# Mutating an antibody Fv against a Niallia DNA-binding protein

Target, a DNA-binding protein from Niallia: MEFNLRGRKALEDFFSTEILGAAETRELLDVSKQRMGQLKESGRLVPIKVLPRENLFVREEVLKLKVELAEIRKTKGTGPKK

Starting Fv, numbered sequentially along each chain: VH: EVQLVESGGDLVKPGGSLKLSCAASRFTVSELGMSWVRQTPDKRLEWVATINIKRGRTYYPDSVKGRFTISRDNAKNTLYLQMSSLRSEDTAMYYCARLSPFSGGYWGQGTSVTVSS VL: DVVMTQTPLSLPVSLGDQASISCRSSQSLYFFFGFNALHWYLQKPGQSPKVLMYKATNRASGVSDRFSGSGSGTDFTLKISRVEAEDLGVYFCSQAGHSPVTFGAGTKLELK

Backbone model:
């Protein structure tokens, strides 16, 4: 079952695919560390969990942001990202 | 915006077969788990199939297992539902959808399937 | 399967009224990191269901702040502060944390 959040195996499968660390998020968005910091400060990229040395993100939310960033580039060229 | 557009619904006799299609735009069907959900005439919603991103594993409730097959064509960015051995109880509006614990996802417009003598 | 119970099943209103819809689940929808895997959908006449609220309290993009969601665990509420004509339709709650995904029977919001 794709989404069953009870049980060890289901959680392992879910976290392996649906939860991203910071590096994975930057790679998926194709952005620098600086740009990622701007996206977090603006509230456009919100972690699901903040840990002392790592933020965790929901892959589905990161993919949605990726599409939004691509649309901004198409309509405004290479101007500033918000 | 994400758009999911279903097609292929029809009137069929019991025992018949249909293949539904769901074309996606601004959304890549291979990047997320995708599902089919049906709405029966009494307006109730029921999940009927899921395909996940890892190796394309598929999942079905007992009510359709062995009769329905979900698949996708990544080159066409299209999701399918092959239905066979159709019964009158399968009469419904069929939606392709993204379902997840973190969001309500996206729903298509639906395609109507009627199974009647 | 997790049973989702909505009340009322029919909610007649006048435009401008406050409306409140209840959704109760047979098992807890509170999961890790403190989120609830409970979503609300609105199906307007002649349309497909569309996401209205996700994770119990978050409005989907483009949804008016007249909508608010509350609750945790097994009891959830959707409120509309001032009903407008575009709000009419059938509201469904859904859980997506237990397999399989299940839906409430719906609440029809309609004019008196």
């Amino acid at each position: 079952m794709e989404f069953n959040l009870r049980g060890r195996k289901a959680l392992e499968d879910f976290f392996s695919t649906e939860i991203l660390g910071a590096a994975e998020t930057r790679e998926l968005l194709d952005v620098s560390k600086q740009r990622m910091g701007q996206l977090k400060e603006s509230g456009r990229l919100v972690p699901i969990k903040v840990l002392p040395r790592e933020n965790l993100f929901v892959r589905e939310e990161v993919l949605k942001l990726k599409v939004e960033l691509a649309e901004i580039r198409k309509t405004k060229g290479t101007g500033p990202k918000k | 915006e994400v758009q999911l557009v279903e097609s292929g619904g029809d009137l069929v006799k019991p025992g018949g077969s249909l293949k539904l299609s769901c074309a996606a735009s601004r959304f890549t069907v291979s990047e997320l788990g995708m599902s089919w959900v049906r709405q029966t005439p009494d307006k109730r919603l029921e999940w009927v199939a899921t395909i996940n991103i890892k190796r394309g594993r598929t999942y079905y409730p007992d009510s359709v297992k062995g009769r329905f097959t979900i698949s996708r064509d990544n080159a066409k960015n299209t999701l399918y539902l092959q239905m066979s051995s159709l019964r009158s109880e399968d009469t419904a509006m069929y939606y392709c959808a993204r379902l997840s614990p973190f969001s309500g996802g996206y729903w298509g417009q639906g395609t109507s399937v009627t199974v009647s003598s | 399967d997790v049973v989702m119970t909505q009340t009322p099943l029919s909610l007649p209103v006048s435009l401008g009224d406050q409306a409140s819809i209840s959704c109760r689940s047979s098992q807890s929808l509170y999961f890790f990191f403190g989120f609830n895997a409970l979503h609300w959908y609105l199906q307007k006449p002649g349309q497909s269901p569309k996401v209205l609220m996700y994770k119990a309290t978050n409005r989907a993009s483009g949804v008016s702040d007249r909508f608010s969601g509350s609750g945790s665990g097994t009891d959830f509420t959707l409120k509309i502060s001032r009903v407008e004509a575009e709000d009419l339709g059938v509201y469904f709650c859904s859980q997506a944390g237990h397999s399989p995904v299940t839906f409430g029977a719906g609440t029809k919001l309609e004019l008196k």

Every structure and binding outcome here is computed rather than measured.

## Round 1: light-chain S to I at position 28

What is the predicted effect on binding? Neutral: binding is about the same. Neither side chain keeps steady contact with the target, which may explain the tie despite contact changes elsewhere. The starting design remains the reference, the best so far, on which each round builds.

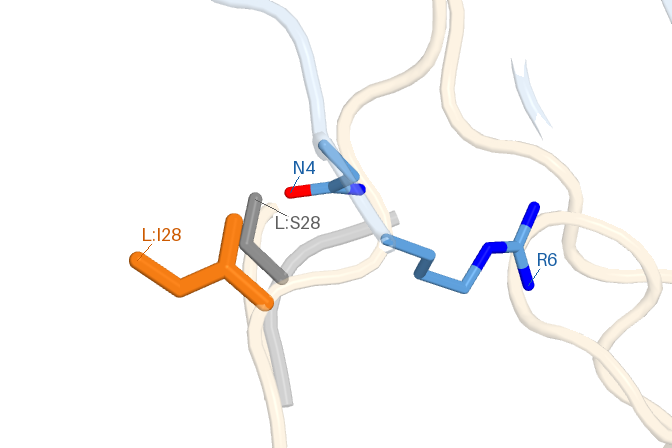
Light-chain S (gray) to I (orange) at position 28, with target N4 and R6 (blue). Dashes in these pictures mark polar contacts in a single prediction; only those that persist from model to model count as bonds in the text.

## Round 2: heavy-chain L to Y at position 32, S to D at position 100

Can this variant out-bind the reference? No, it is predicted to fall far short. Heavy-chain L32 rests against target E60 and L63, while S100 hydrogen-bonds to that same glutamate. Aspartate could repel it and tyrosine could crowd it, but the variant cannot be placed reliably.

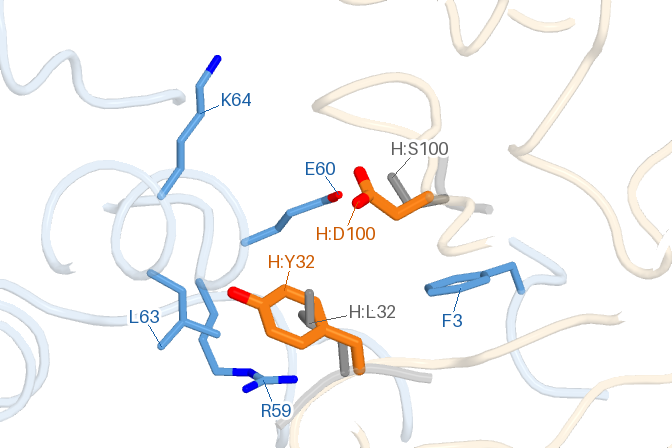
Heavy-chain L32 to Y and S100 to D, overlaid on the earlier pose, with target F3, E60 and L63.

## Round 3: heavy-chain E to M at position 31, P to W at position 101

Does this pair reduce predicted binding? Yes, it does. Heavy-chain E31 makes a backbone hydrogen bond to target R59, and heavy-chain P101 nestles against target F3, L5 and F14. Tryptophan may be too bulky there, though the new contacts are uncertain.

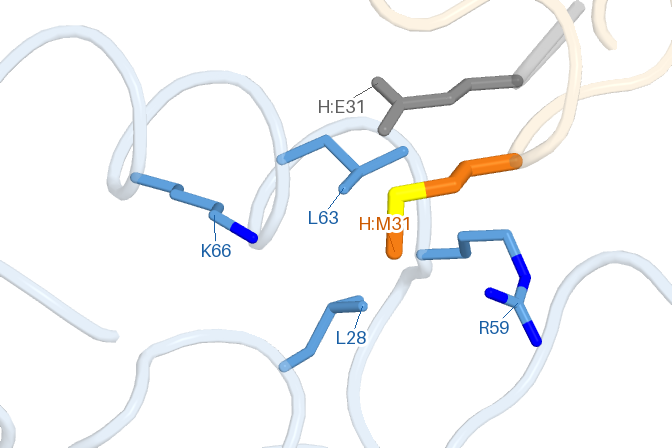
Heavy-chain E31 to M, with target R59, L63 and K66.

## Round 4: heavy-chain K to N at position 54, light-chain F to H at position 31

How do these mutations affect modelled binding? Unfavorably: it suffers greatly. Heavy-chain K54 hydrogen-bonds to target S16, and light-chain F31 covers target L5. Shorter reach or greater polarity could weaken these contacts, but no dependable pose emerges.

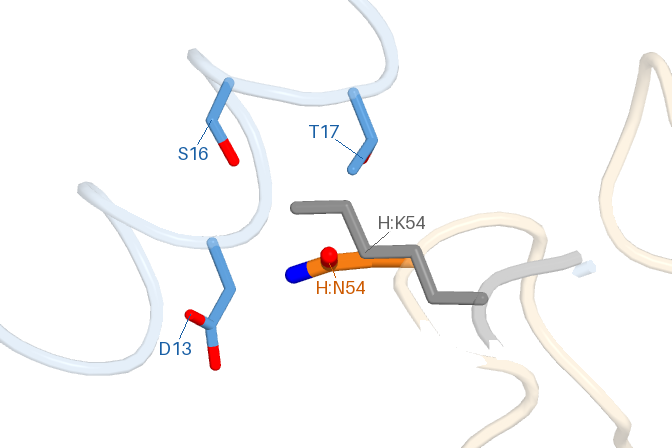
Heavy-chain K54 to N, with target S16 and T17.

## Round 5: heavy-chain I to F at position 53, light-chain S to V at position 99

Can this variant out-bind the reference? Yes, in the prediction it can. Heavy-chain residue 53 trades target T17 for packing against R59 and a backbone hydrogen bond to E2. Light-chain V99 keeps serine's contacts with target M1 and N4, offering more nonpolar surface. Either mutation could be responsible, and both enter the reference.

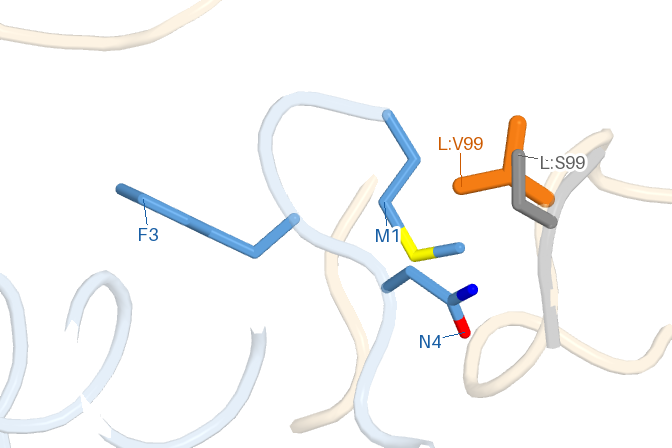
Light-chain S99 to V, with target M1, F3 and N4.

## Round 6: heavy-chain E to P at position 31, light-chain F to R at position 35

Is this pair expected to reduce binding? Yes, sharply. Proline may disturb the backbone hydrogen bond to target R59, while arginine puts charge where light-chain F35 meets hydrophobic target L5. Without a trustworthy pose, both explanations are tentative.

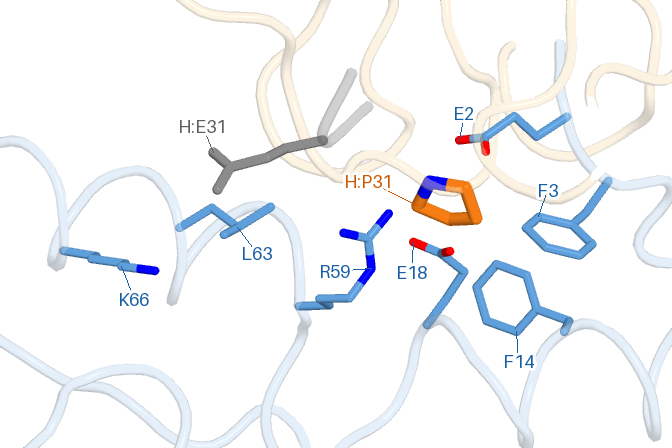
Heavy-chain E31 to P, overlaid on the earlier pose, with target R59 and L63.

## Round 7: heavy-chain Y to Q at position 59

What is the computed effect on binding? Favorable: binding improves. The tyrosine has no lasting target contact in the reference, and the smaller, polar glutamine only grazes target M1 and E2, so contacts do not explain the gain. The mutation is carried forward.

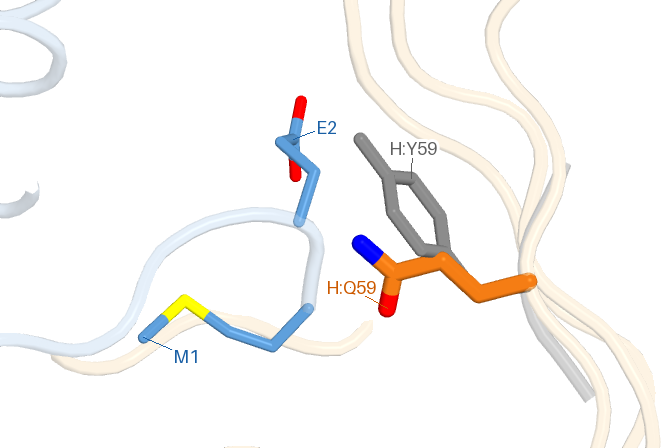
Heavy-chain Y59 to Q, with target M1 and E2.

## Round 8: heavy-chain F to L at position 53, P to I at position 101

Can this variant beat the reference? No, its predicted binding falls far short. Leucine only brushes target R59, where phenylalanine packs. Isoleucine keeps proline's contacts with target M1 and L5, but heavy-chain G33 and R98 lose their bonds to target E2, suggesting wider disruption.

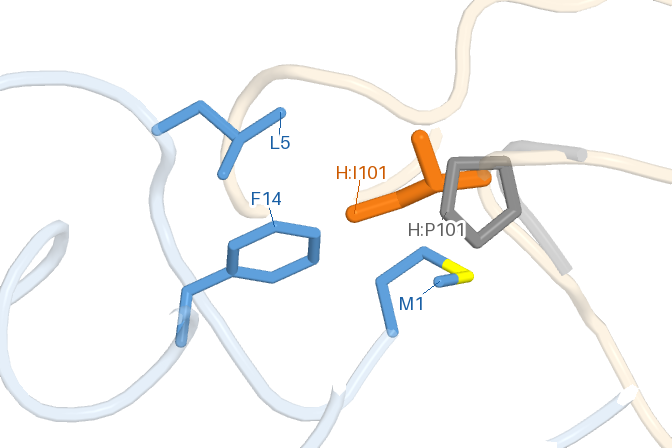
Heavy-chain P101 to I, with target M1, L5 and F14.

## Round 9: heavy-chain F to L at position 53, light-chain F to H at position 31

Do these mutations reduce modelled binding? Yes, severely. The heavy-chain phenylalanine lies against target R59, the light-chain one against target L5 and R6. The variant's placement is unresolved. Both mutations also appear in earlier losing pairs, but neither is tested alone.

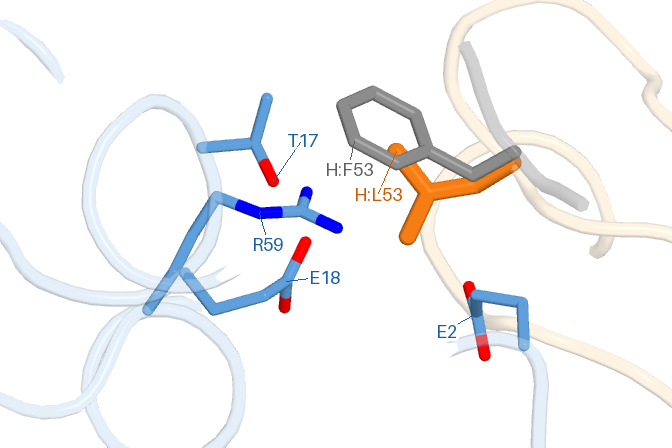
Heavy-chain F53 to L, overlaid on the earlier pose, with target E2 and R59.

## Round 10: light-chain V to A at position 99

How does predicted binding respond? Unfavorably: it suffers. Valine packs against target F3 and N4. Alanine keeps the N4 contact but exchanges packing on F3 for a hydrogen bond between backbones, which suggests that valine's extra nonpolar bulk is worth more.

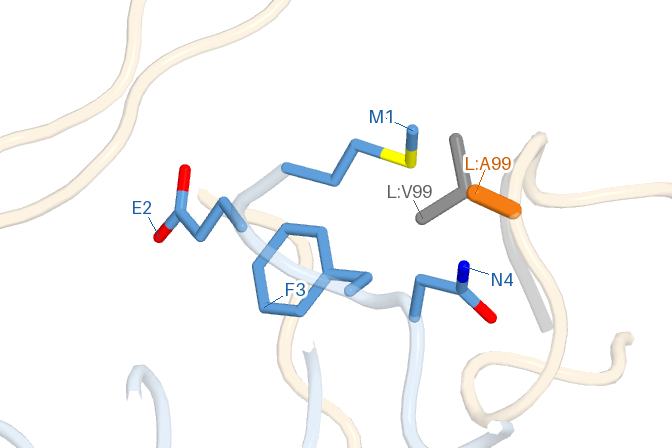
Light-chain V99 to A, with target F3 and N4.

## Round 11: heavy-chain P to I at position 101

Can this single mutant out-bind the reference? No, it is computed to fall far short. The residue's target partners switch from M1 and L5 to L5 and F14, and heavy-chain R98 loses its salt bridges to target E2 and E60. Proline's rigid ring may hold CDR-H3 in shape, and its removal could alone account for round 8.

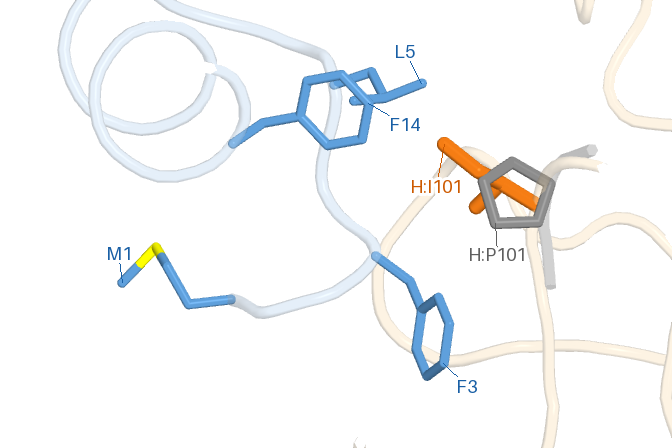
Heavy-chain P101 to I, with target M1, L5 and F14.

## Round 12: light-chain F to H at position 32

Does this mutation reduce predicted binding? Yes, it does. Phenylalanine sits among target L5, L11, F14 and F15, whereas histidine merely skims L11 and F14. A smaller, more polar ring appears to suit this hydrophobic patch poorly.

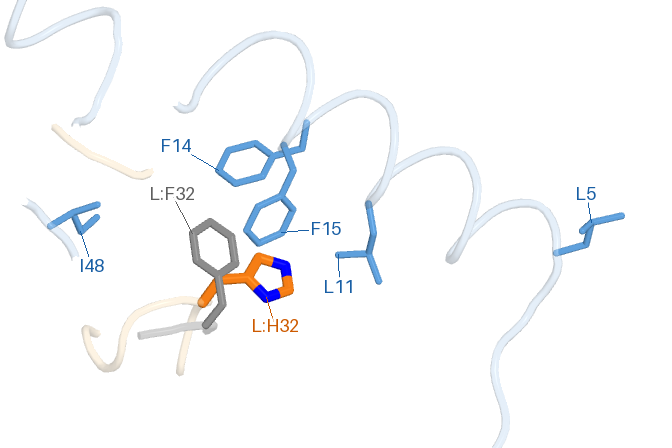
Light-chain F32 to H, with target L5, L11, F14 and F15.

## Round 13: light-chain S to D at position 28, H to Y at position 98

What effect on binding is expected? A favorable one: binding improves. Both old residues scarcely reach target R6. Now light-chain D28 makes a backbone hydrogen bond to it, and light-chain Y98 both hydrogen-bonds and packs with it. Negative charge and aromatic rings each suit arginine, so the credit cannot be assigned. Both join the reference.

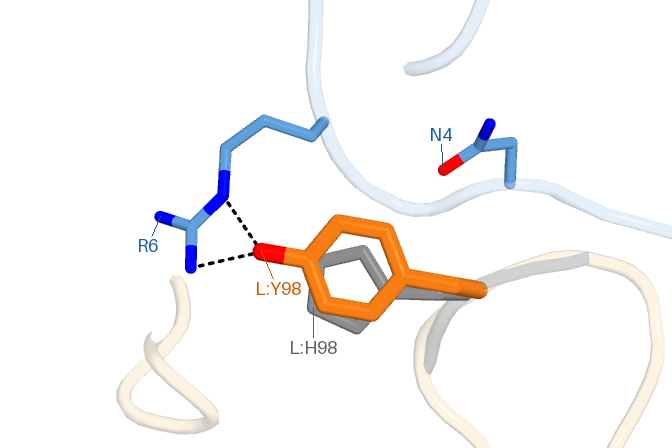
Light-chain H98 to Y, with target N4 and R6.

## Round 14: heavy-chain S to D at position 35, light-chain Y to W at position 98

Can this variant out-bind the reference? No, it is modelled as far weaker. Tryptophan leaves target R6 for N4, aspartate loses serine's faint contact with target M1, and the binder shifts, shedding heavy-chain contacts with target E2. The missing tyrosine hydroxyl or the added charge could be the cause.

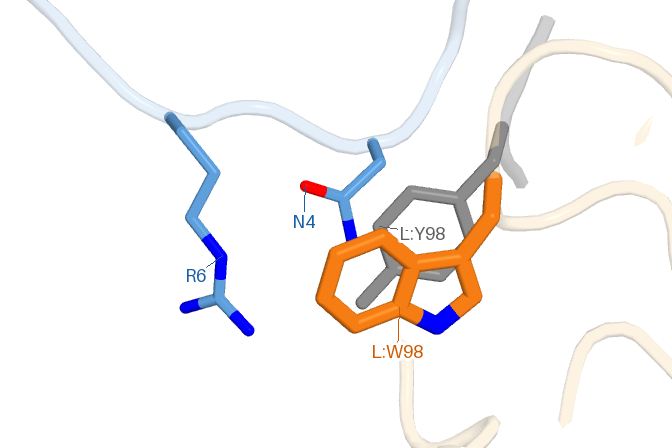
Light-chain Y98 to W, with target N4 and R6.

## Round 15: heavy-chain G to D at position 33

Does this mutation reduce computed binding? Yes, greatly. Glycine's backbone hydrogen bond to target E2 disappears, and heavy-chain T50, N52 and F53 also lose that glutamate. Aspartate probably crowds and repels it, and new contacts elsewhere do not compensate.

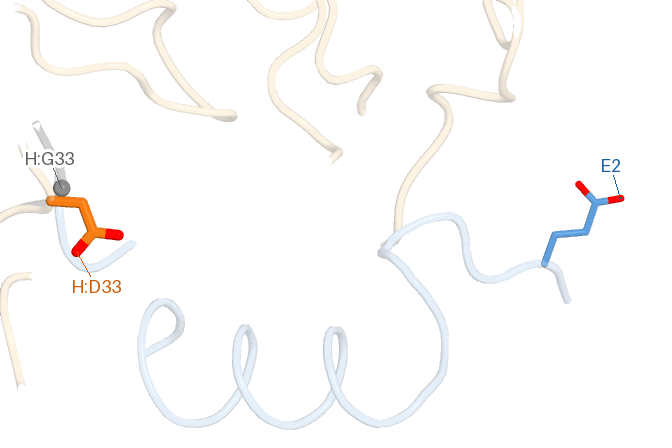
Heavy-chain G33 to D, with target E2.

## Round 16: heavy-chain S to Y at position 103, light-chain G to D at position 97

What is the predicted effect of this pair? Unfavorable: binding suffers badly. Heavy-chain S103 lightly touches target E60, and light-chain G97 hydrogen-bonds with target L5, backbone to backbone. Larger side chains may not fit, although the variant's pose is too uncertain to tell.

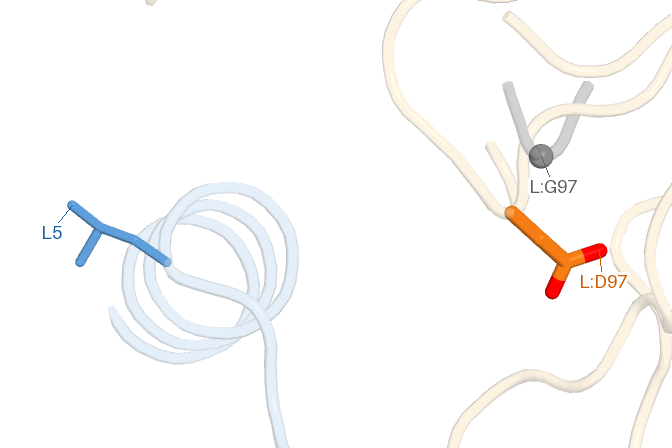
Light-chain G97 to D, with target L5.

## Round 17: heavy-chain E to V at position 31, light-chain L to E at position 29

Can this variant surpass the reference? No, predicted binding falls far short. Heavy-chain E31 engages target R59 and L63. Light-chain L29 hardly meets target R6 and may instead support its own loop, a role ill suited to glutamate. No reliable pose is available to check this.

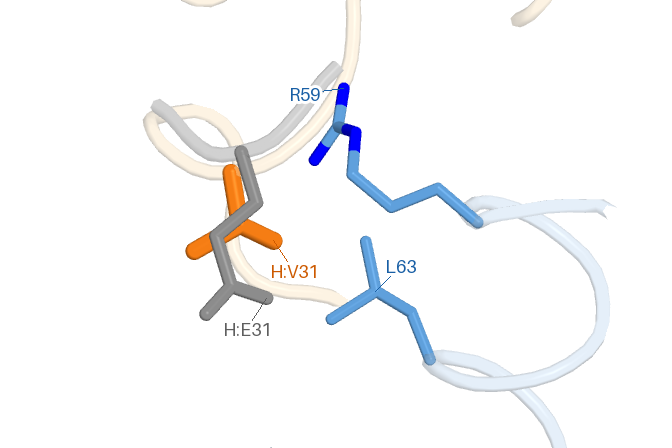
Heavy-chain E31 to V, overlaid on the earlier pose, with target R59 and L63.

## Round 18: heavy-chain S to K at position 100, light-chain Y to T at position 30

Do these mutations reduce modelled binding? Yes, steeply. Heavy-chain S100 hydrogen-bonds to target E60, and light-chain Y30 makes a backbone hydrogen bond to target R6. Lysine may be too long despite its complementary charge, or threonine may reshape CDR-L1; the new contacts remain unknown.

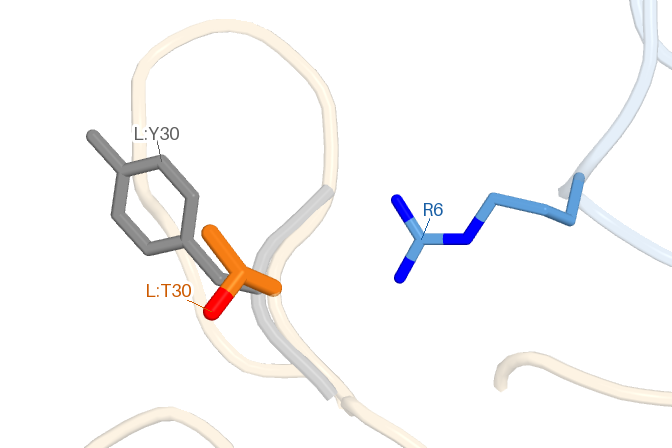
Light-chain Y30 to T, overlaid on the earlier pose, with target R6.

## Which design comes out best?

The round 13 design does, with predicted binding far better than the start and moderate confidence in its modelled interface. It carries heavy-chain F53 and Q59 and light-chain D28, Y98 and V99.

Final Fv: VH: EVQLVESGGDLVKPGGSLKLSCAASRFTVSELGMSWVRQTPDKRLEWVATINFKRGRTQYPDSVKGRFTISRDNAKNTLYLQMSSLRSEDTAMYYCARLSPFSGGYWGQGTSVTVSS VL: DVVMTQTPLSLPVSLGDQASISCRSSQDLYFFFGFNALHWYLQKPGQSPKVLMYKATNRASGVSDRFSGSGSGTDFTLKISRVEAEDLGVYFCSQAGYVPVTFGAGTKLELK

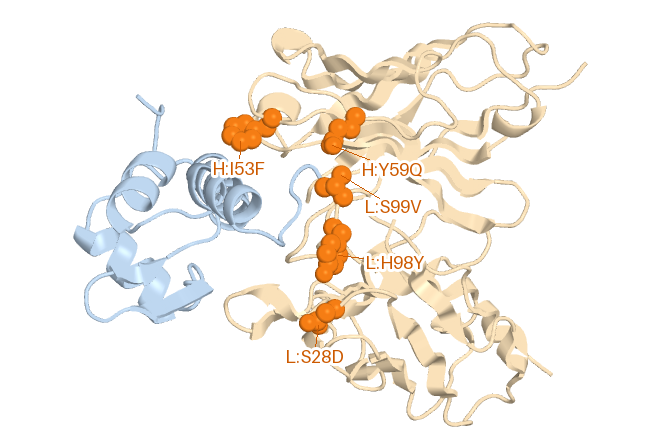
The final complex, with the target pale blue, the binder pale orange and the mutated side chains as orange spheres.

## What does this target want from a binder?

The predictions favor a close hold on the target's N-terminal loop. Backbone hydrogen bonds tie heavy-chain G33 and F53 to target E2, and light-chain G97 to target L5. Light-chain D28 and Y98 offer target R6 an acid and a hydrogen-bonding aromatic, while light-chain position 99 prefers valine's bulk to alanine.

They also favor aromatic cover for the hydrophobic surface: light-chain F32 on target L5, L11, F14 and F15, flanked by light-chain F31 and F33 and heavy-chain F102. Proline is preferred at heavy-chain position 101, with positively charged R98 and small, polar S100 nearby to meet target E60.

The mutations disfavored on their own are aspartate at heavy-chain 33, isoleucine at heavy-chain 101, histidine at light-chain 32 and alanine at light-chain 99. Replacing heavy-chain E31 or S100, or light-chain F31, also looks risky, though that evidence comes only from paired mutations.